Q: The target is General stress protein 26, with this sequence: MTKEFLYNFIKQHRLAVISTTSKKNKPEAALIGFAVSEELEIVFDTVKTSRKYQNLLHNPNVAIVIGWDNETTVQYEGIATELSGDDAGRYKEIYFSVYPDGRERAVTWPHIVHFKVIPKWIRYSNFNEPVVVEELTGPF

The starting minibinder is: SEEEAELERLVRRAERLAESELERAAESDDEDKEDRMALIRNILRSIRRSARRGDRDSVLALLNELASLF

A: Every structure and binding outcome here is computed, and none is measured.

Q: Taking the starting design as the template, does Leu62→Lys favour or disfavour binding?

A: It disfavours predicted binding, so the template stays. Leu62, in binder helix 3, rests against the target's Arg105 and Trp109. Lysine forms a salt bridge with target Asp101, but leaves Trp109 and brings a positive charge near Arg105, while binder Arg49 loses its own bridge to Asp101. A nonpolar side chain probably suits this spot better.

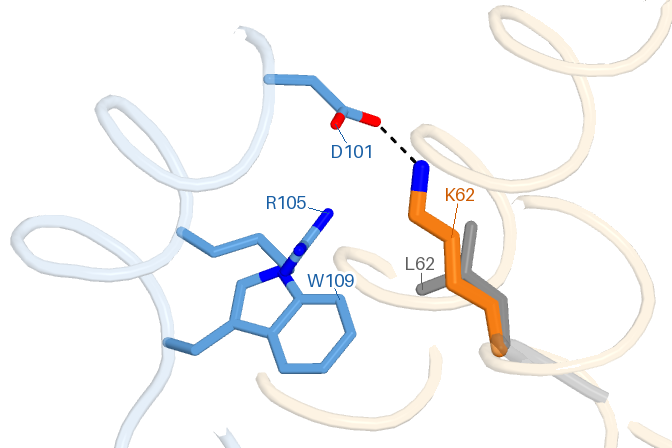
Leu62→Lys, with the old side chain gray, the new one orange, and target Asp101, Arg105 and Trp109 blue. Only one of the repeated predictions is pictured each time, with dashes for its possible hydrogen bonds; a bond that most other predictions lack is treated as absent in the text.

Q: Where does the Ile43→Met variant land relative to the template?

A: Above it in the predictions, and it becomes the template. Isoleucine, in helix 2, touches target Trp109; the longer, flexible methionine also reaches Val47, which plausibly improves the hydrophobic fit. Binder Asp35 gains contact with target His111, though binder Arg49 loses its bridge to target Asp101.

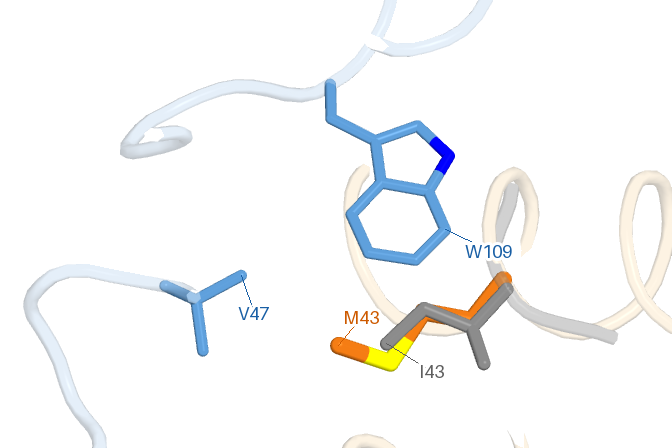
Ile43→Met beside target Val47 and Trp109.

Q: Could Ser58→Asn/Ser68→Glu give the binder a tighter hold?

A: No, the predicted hold stays similar, and neither helix 3 mutation is kept. Asn58 still lies against target Tyr99 and adds a hydrogen bond to Asp101. Glu68 meets target Ser50 more fully and hydrogen-bonds to the Arg51 backbone. Such polar bonds may only repay the cost of shedding water.

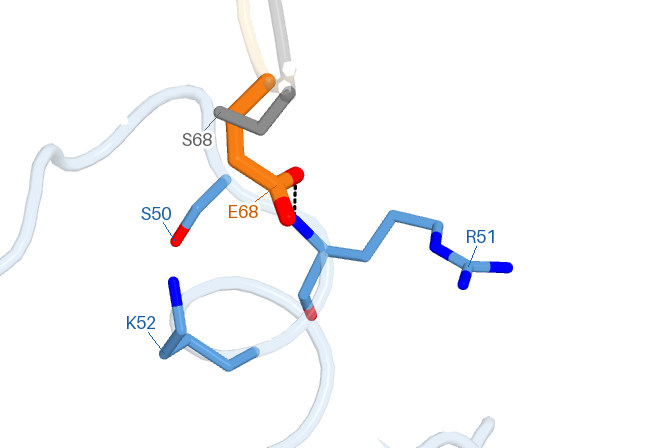
Ser68→Glu with target Ser50, Arg51 and Lys52.

Q: Does binding get worse or better with Leu39→Asn/Leu62→Asp?

A: Far worse, by prediction. Leu39, in helix 2, nestles against target Val47, Trp109 and Pro110, whereas asparagine only grazes that region, and binder Met43 loses Val47 too. Asp62 forms a salt bridge with target Arg105 but gives up leucine's packing there and on Trp109. Lost hydrophobic contact is the likely cause, though the two mutations cannot be separated.

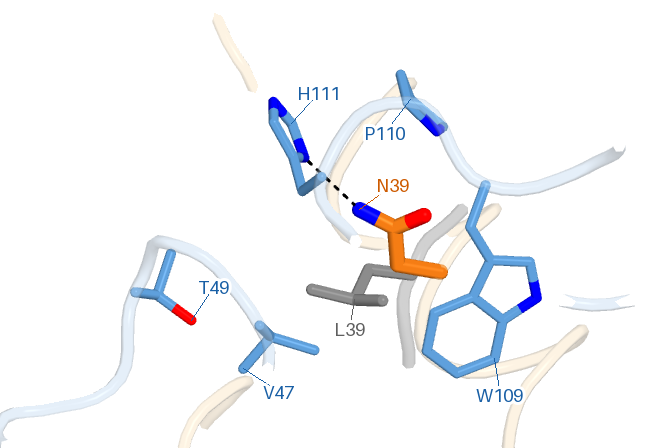
Leu39→Asn near target Val47, Trp109, Pro110 and His111.

Q: Does Ser68→Glu/Leu69→Ile favour or disfavour binding?

A: It is predicted to do neither, so the template stands. Glu68 again contacts target Ser50 and the Arg51 backbone. Next along helix 3, Leu69 only brushes target Thr49, and isoleucine stays similarly peripheral, skimming Val47 and Thr49.

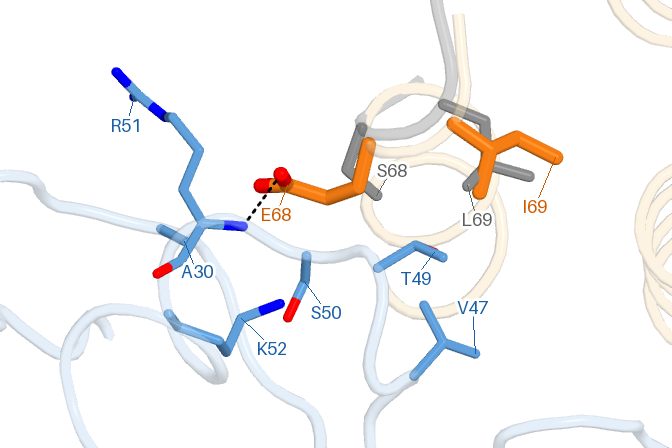
Ser68→Glu/Leu69→Ile alongside target Val47, Thr49, Ser50 and Arg51.

Q: Where does Asn42→Asp/Asp55→Lys land against the template?

A: Far below it, as modelled. In helix 2, Asp42 still touches target Trp109 but loses asparagine's hydrogen bond to the Thr108 backbone, perhaps because a carboxylate cannot donate one. In the binder loop, Asp55 pairs with target Arg14, while lysine reverses the charge and finds no stable partner. Binder Leu39 also slips from target Pro110 to His111. Either mutation could be responsible.

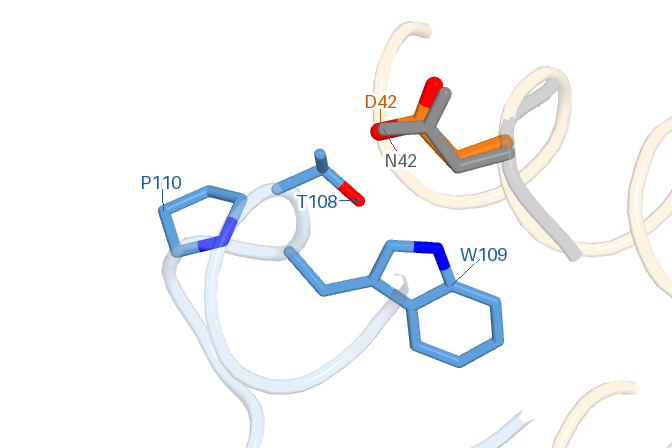
Asn42→Asp with target Thr108, Trp109 and Pro110.

Q: Could Arg53→His/Leu60→Ile tighten the hold on the target?

A: Yes, a tighter hold is predicted, and both join Met43 in the template. Arg53, in helix 2, hardly meets target Asp101, whereas histidine hydrogen-bonds to it. Position 60, in helix 3, only skims target Leu15 and Leu31 with either side chain. Binder Arg49 regains its bridge to Asp101, and binder Asn42 and Ser46 add contacts with target Trp109, although binder Asp35 leaves target His111. Helix 2 seems better seated, but neither mutation can take the credit alone.

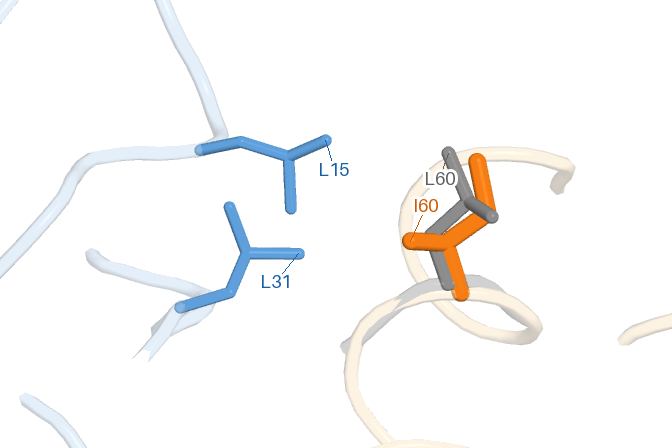
Leu60→Ile beside target Leu15 and Leu31.

Q: Is binding worse or better with Asn42→Tyr/Asp55→Glu/Asp57→His/Leu62→Phe?

A: It is expected to be far worse. The template's Asn42 bonds to target Thr108 and Trp109, its Asp55 and Asp57 pair with target Arg14, and its Leu62 covers target Arg105 and Trp109. The variant cannot be placed reliably on the target, so no new contacts are available to explain the drop.

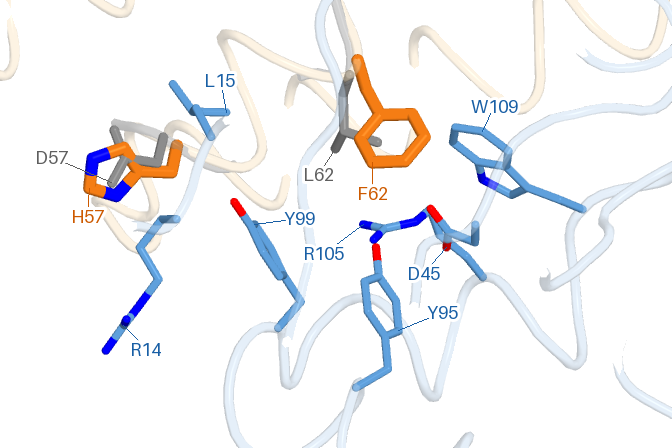
Asp57→His/Leu62→Phe with target Arg14, Leu15, Tyr99, Arg105 and Trp109.

Q: Comment on whether Leu39→Val/Ser46→Ile/Asp57→Tyr/Asn64→Trp favours binding.

A: It strongly disfavours predicted binding. The shorter Val39 keeps only target Trp109. Ile46, in helix 2, trades serine's hydrogen bond to Trp109 for added contact with target Arg105. In helix 3, Tyr57 loses the salt bridge to target Arg14, and Trp64 touches target Leu31 as asparagine does. The whole binder shifts and its Asn42 loses its hydrogen bonds, so no single cause stands out.

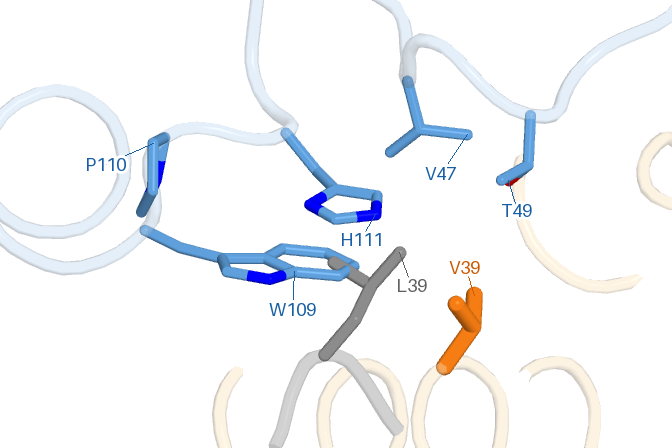
Leu39→Val near target Val47, Trp109 and Pro110.

Q: Where does Asn42→Gln/Ser46→Phe/Asp55→Trp/Asp57→Val fall relative to the template?

A: Far below it in the predictions. Phe46 spreads across target Asp101, Glu104, Arg105 and Trp109, but the hydrogen bonds from positions 42 and 46 disappear, and binder Arg49 and Ser50 let go of Asp101. Trp55 has no lasting contact, and Val57 touches target Arg14 and Leu15 without a charge to offer. Added bulk apparently cannot replace this polar network.

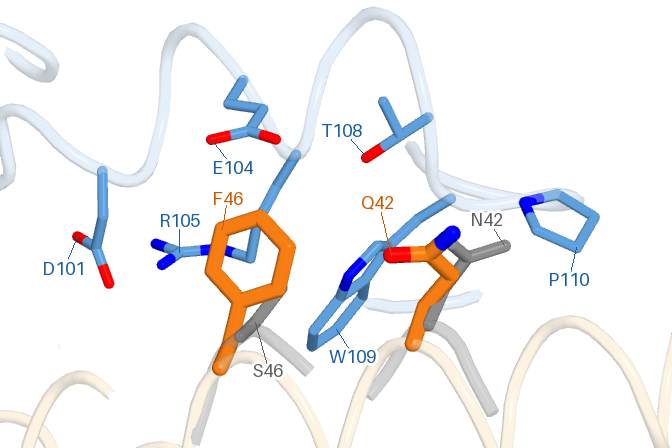
Asn42→Gln/Ser46→Phe among target Asp101, Glu104, Arg105, Thr108 and Trp109.

Q: Could Leu39→Lys/Asn42→Ser/Asp55→Phe/Ser58→His give a tighter hold?

A: No, the computed hold is much looser. Lys39 and Ser42 both disengage from the region around target Trp109, and binder Met43 and Arg49 lose contacts too. Phe55 replaces a salt bridge with packing against target Arg14, Pro100 and Asp101, while His58 reaches target Gly33 as well as Tyr99. These gains seem unable to offset the losses along helix 2.

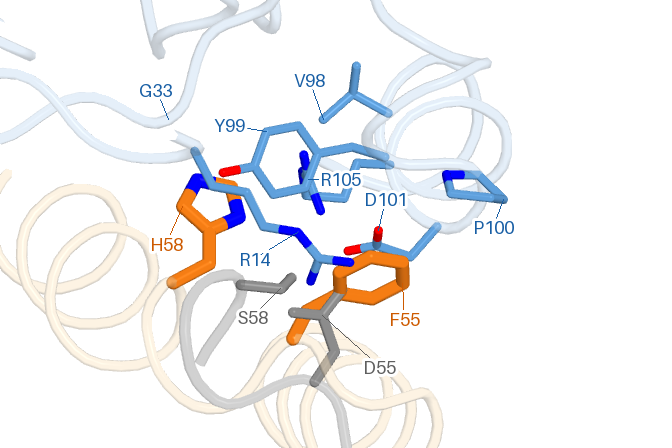
Asp55→Phe/Ser58→His with target Arg14, Gly33, Tyr99, Pro100 and Asp101.

Q: Does binding get worse or better with Arg36→Thr/Asn42→Gln/Ser68→Glu/Phe70→Gln?

A: Better, by prediction, and all four enter the template. Gln42 lies against target Thr108 instead of hydrogen-bonding to it, and keeps the packing and backbone hydrogen bond with Trp109. Glu68 adds its bond to the target's Arg51 backbone, though earlier variants carrying it show no gain. Positions 36, in helix 2, and 70, at the chain's end, make no stable target contact before or after. The contacts do not reveal which mutation helps.

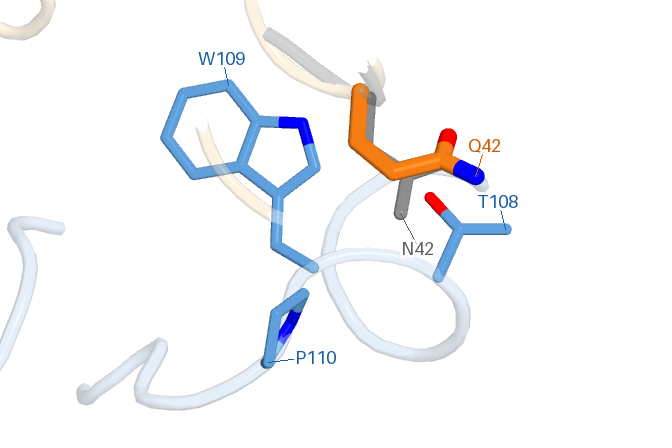
Asn42→Gln beside target Thr108, Trp109 and Pro110.

Q: Does Asp57→Asn favour or disfavour binding?

A: It disfavours modelled binding. Asparagine still sits against target Arg14 and Leu15, but the salt bridge to Arg14 goes, as does the one from binder Asp55. Because the shape hardly changes, the negative charge is probably what matters.

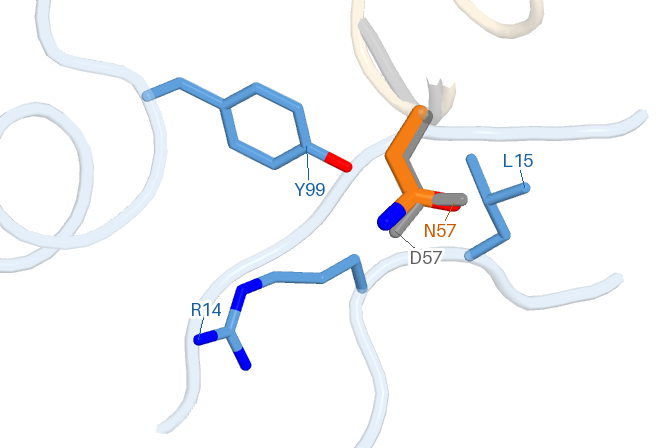
Asp57→Asn with target Arg14, Leu15 and Tyr99.

Q: Where does Met43→Ser/Ser50→Asn land relative to the template?

A: Below it, as computed. Ser43 keeps target Trp109 but falls short of Val47. Binder Asn50, in helix 2, retains serine's hydrogen bond to target Asp101 and adds packing there, while binder Gln42 and Arg49 lose contacts. This fits methionine's earlier benefit, although position 50 may contribute.

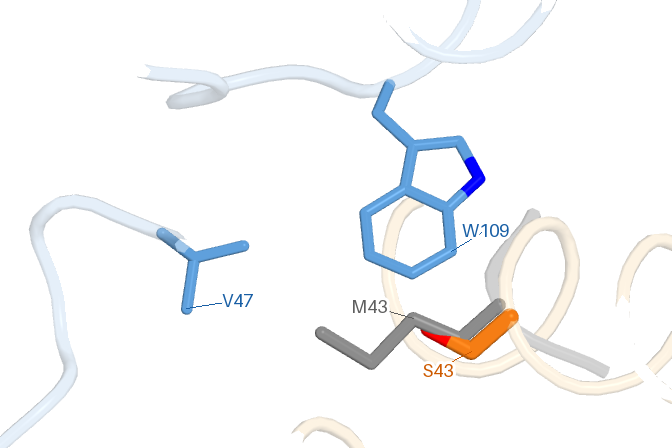
Met43→Ser beside target Val47 and Trp109.

Q: Could Ala61→Glu give the binder a tighter hold?

A: No, a looser one is predicted. Ala61, in helix 3, lightly touches target Leu15 and Gly33. Glutamate presses against Leu15, Ile32 and Gly33, but brings its charge near target Asp45. Repulsion probably outweighs the extra packing.

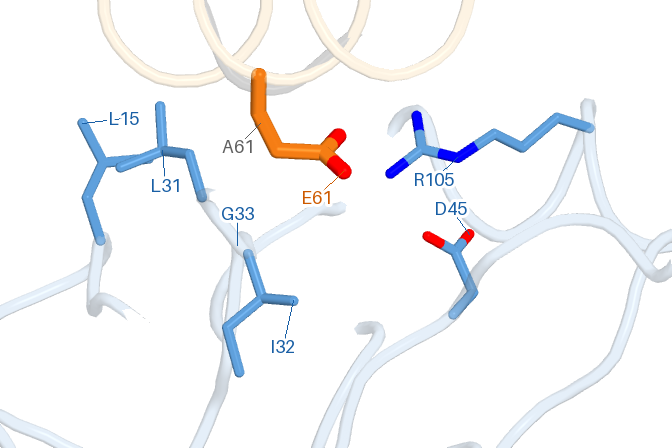
Ala61→Glu among target Leu15, Ile32, Gly33 and Asp45.

Q: Is binding worse or better with Leu62→Lys/Glu68→Asp?

A: It is expected to be worse. Asp68 leaves target Ser50 but bonds to the Arg51 and Lys52 backbone and forms a salt bridge with Lys52. Lys62 keeps target Trp109 this time, yet again sits near Arg105 and pairs with Asp101 as binder Arg49 loses that bridge. Lysine is the likelier culprit, since it also does harm alone.

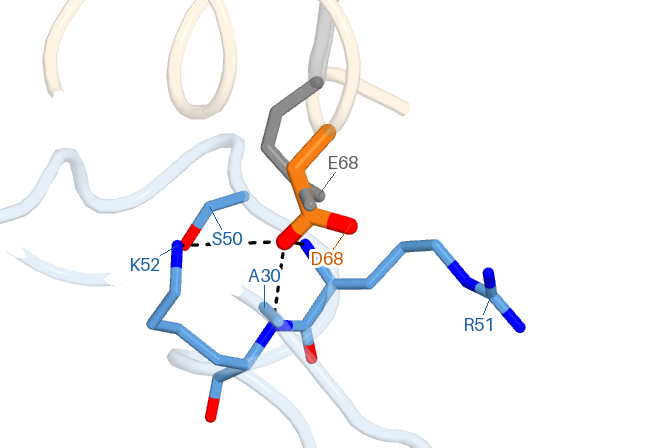
Glu68→Asp with target Ser50, Arg51 and Lys52.

Q: Does Ser50→Arg/Asp57→Gln favour or disfavour binding?

A: It strongly disfavours predicted binding. Binder Arg50 touches target Asp101, but loses serine's hydrogen bond and forms no salt bridge despite the opposite charges. Gln57 keeps target Leu15 and loses Arg14. Binder Gln42 and Ser46 also shed contacts around target Trp109, suggesting that the disturbance spreads along helix 2.

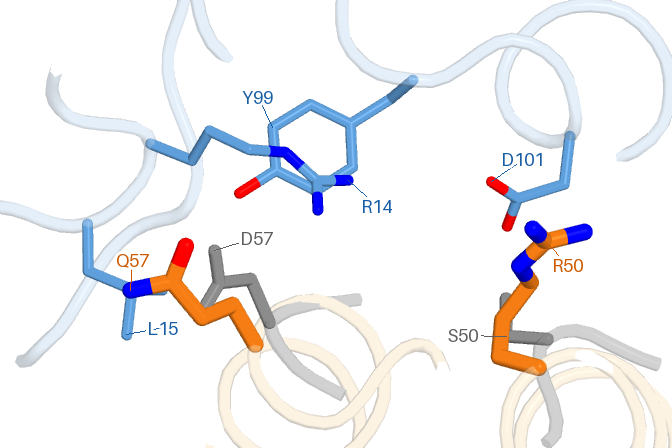
Ser50→Arg/Asp57→Gln near target Arg14, Leu15, Tyr99 and Asp101.

Q: Which design is best overall?

A: The template carrying Arg36→Thr/Asn42→Gln/Ile43→Met/Arg53→His/Leu60→Ile/Ser68→Glu/Phe70→Gln. It is predicted to bind far better than the start, with a confidently modelled interface.

Its sequence is: SEEEAELERLVRRAERLAESELERAAESDDEDKEDTMALIRQMLRSIRRSARHGDRDSVIALLNELAELQ

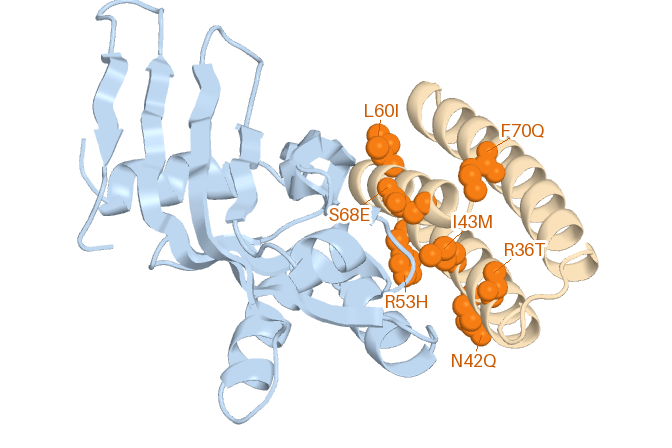
The whole final complex, with the target pale blue, the binder pale orange and side chains that differ from the start as orange spheres.

Q: What does this target want from a binder?

A: The predictions favour nonpolar side chains around target Val47, Trp109 and Pro110, supplied by binder Leu39, Met43 and Leu62. Methionine is the one improvement shown in isolation. Beside them, an amide at binder position 42 and a small Ser46 suit the target's Thr108 and Trp109.

They also favour negative charge facing target Arg14, from binder Asp57 and probably Asp55, and a polar network around target Asp101, from binder Arg49, Ser50 and His53. Binder Glu65 pairs with target Lys52 but is never varied, while binder positions 68 and 69 appear tolerant.

The predictions argue against lysine at 62, glutamate at 61 and neutralising Asp57. Less certainly, because those mutations come in groups, they discourage polar residues at 39 or 43 and bulk at 46. An added contact seldom pays when it costs existing hydrophobic packing or puts like charges together.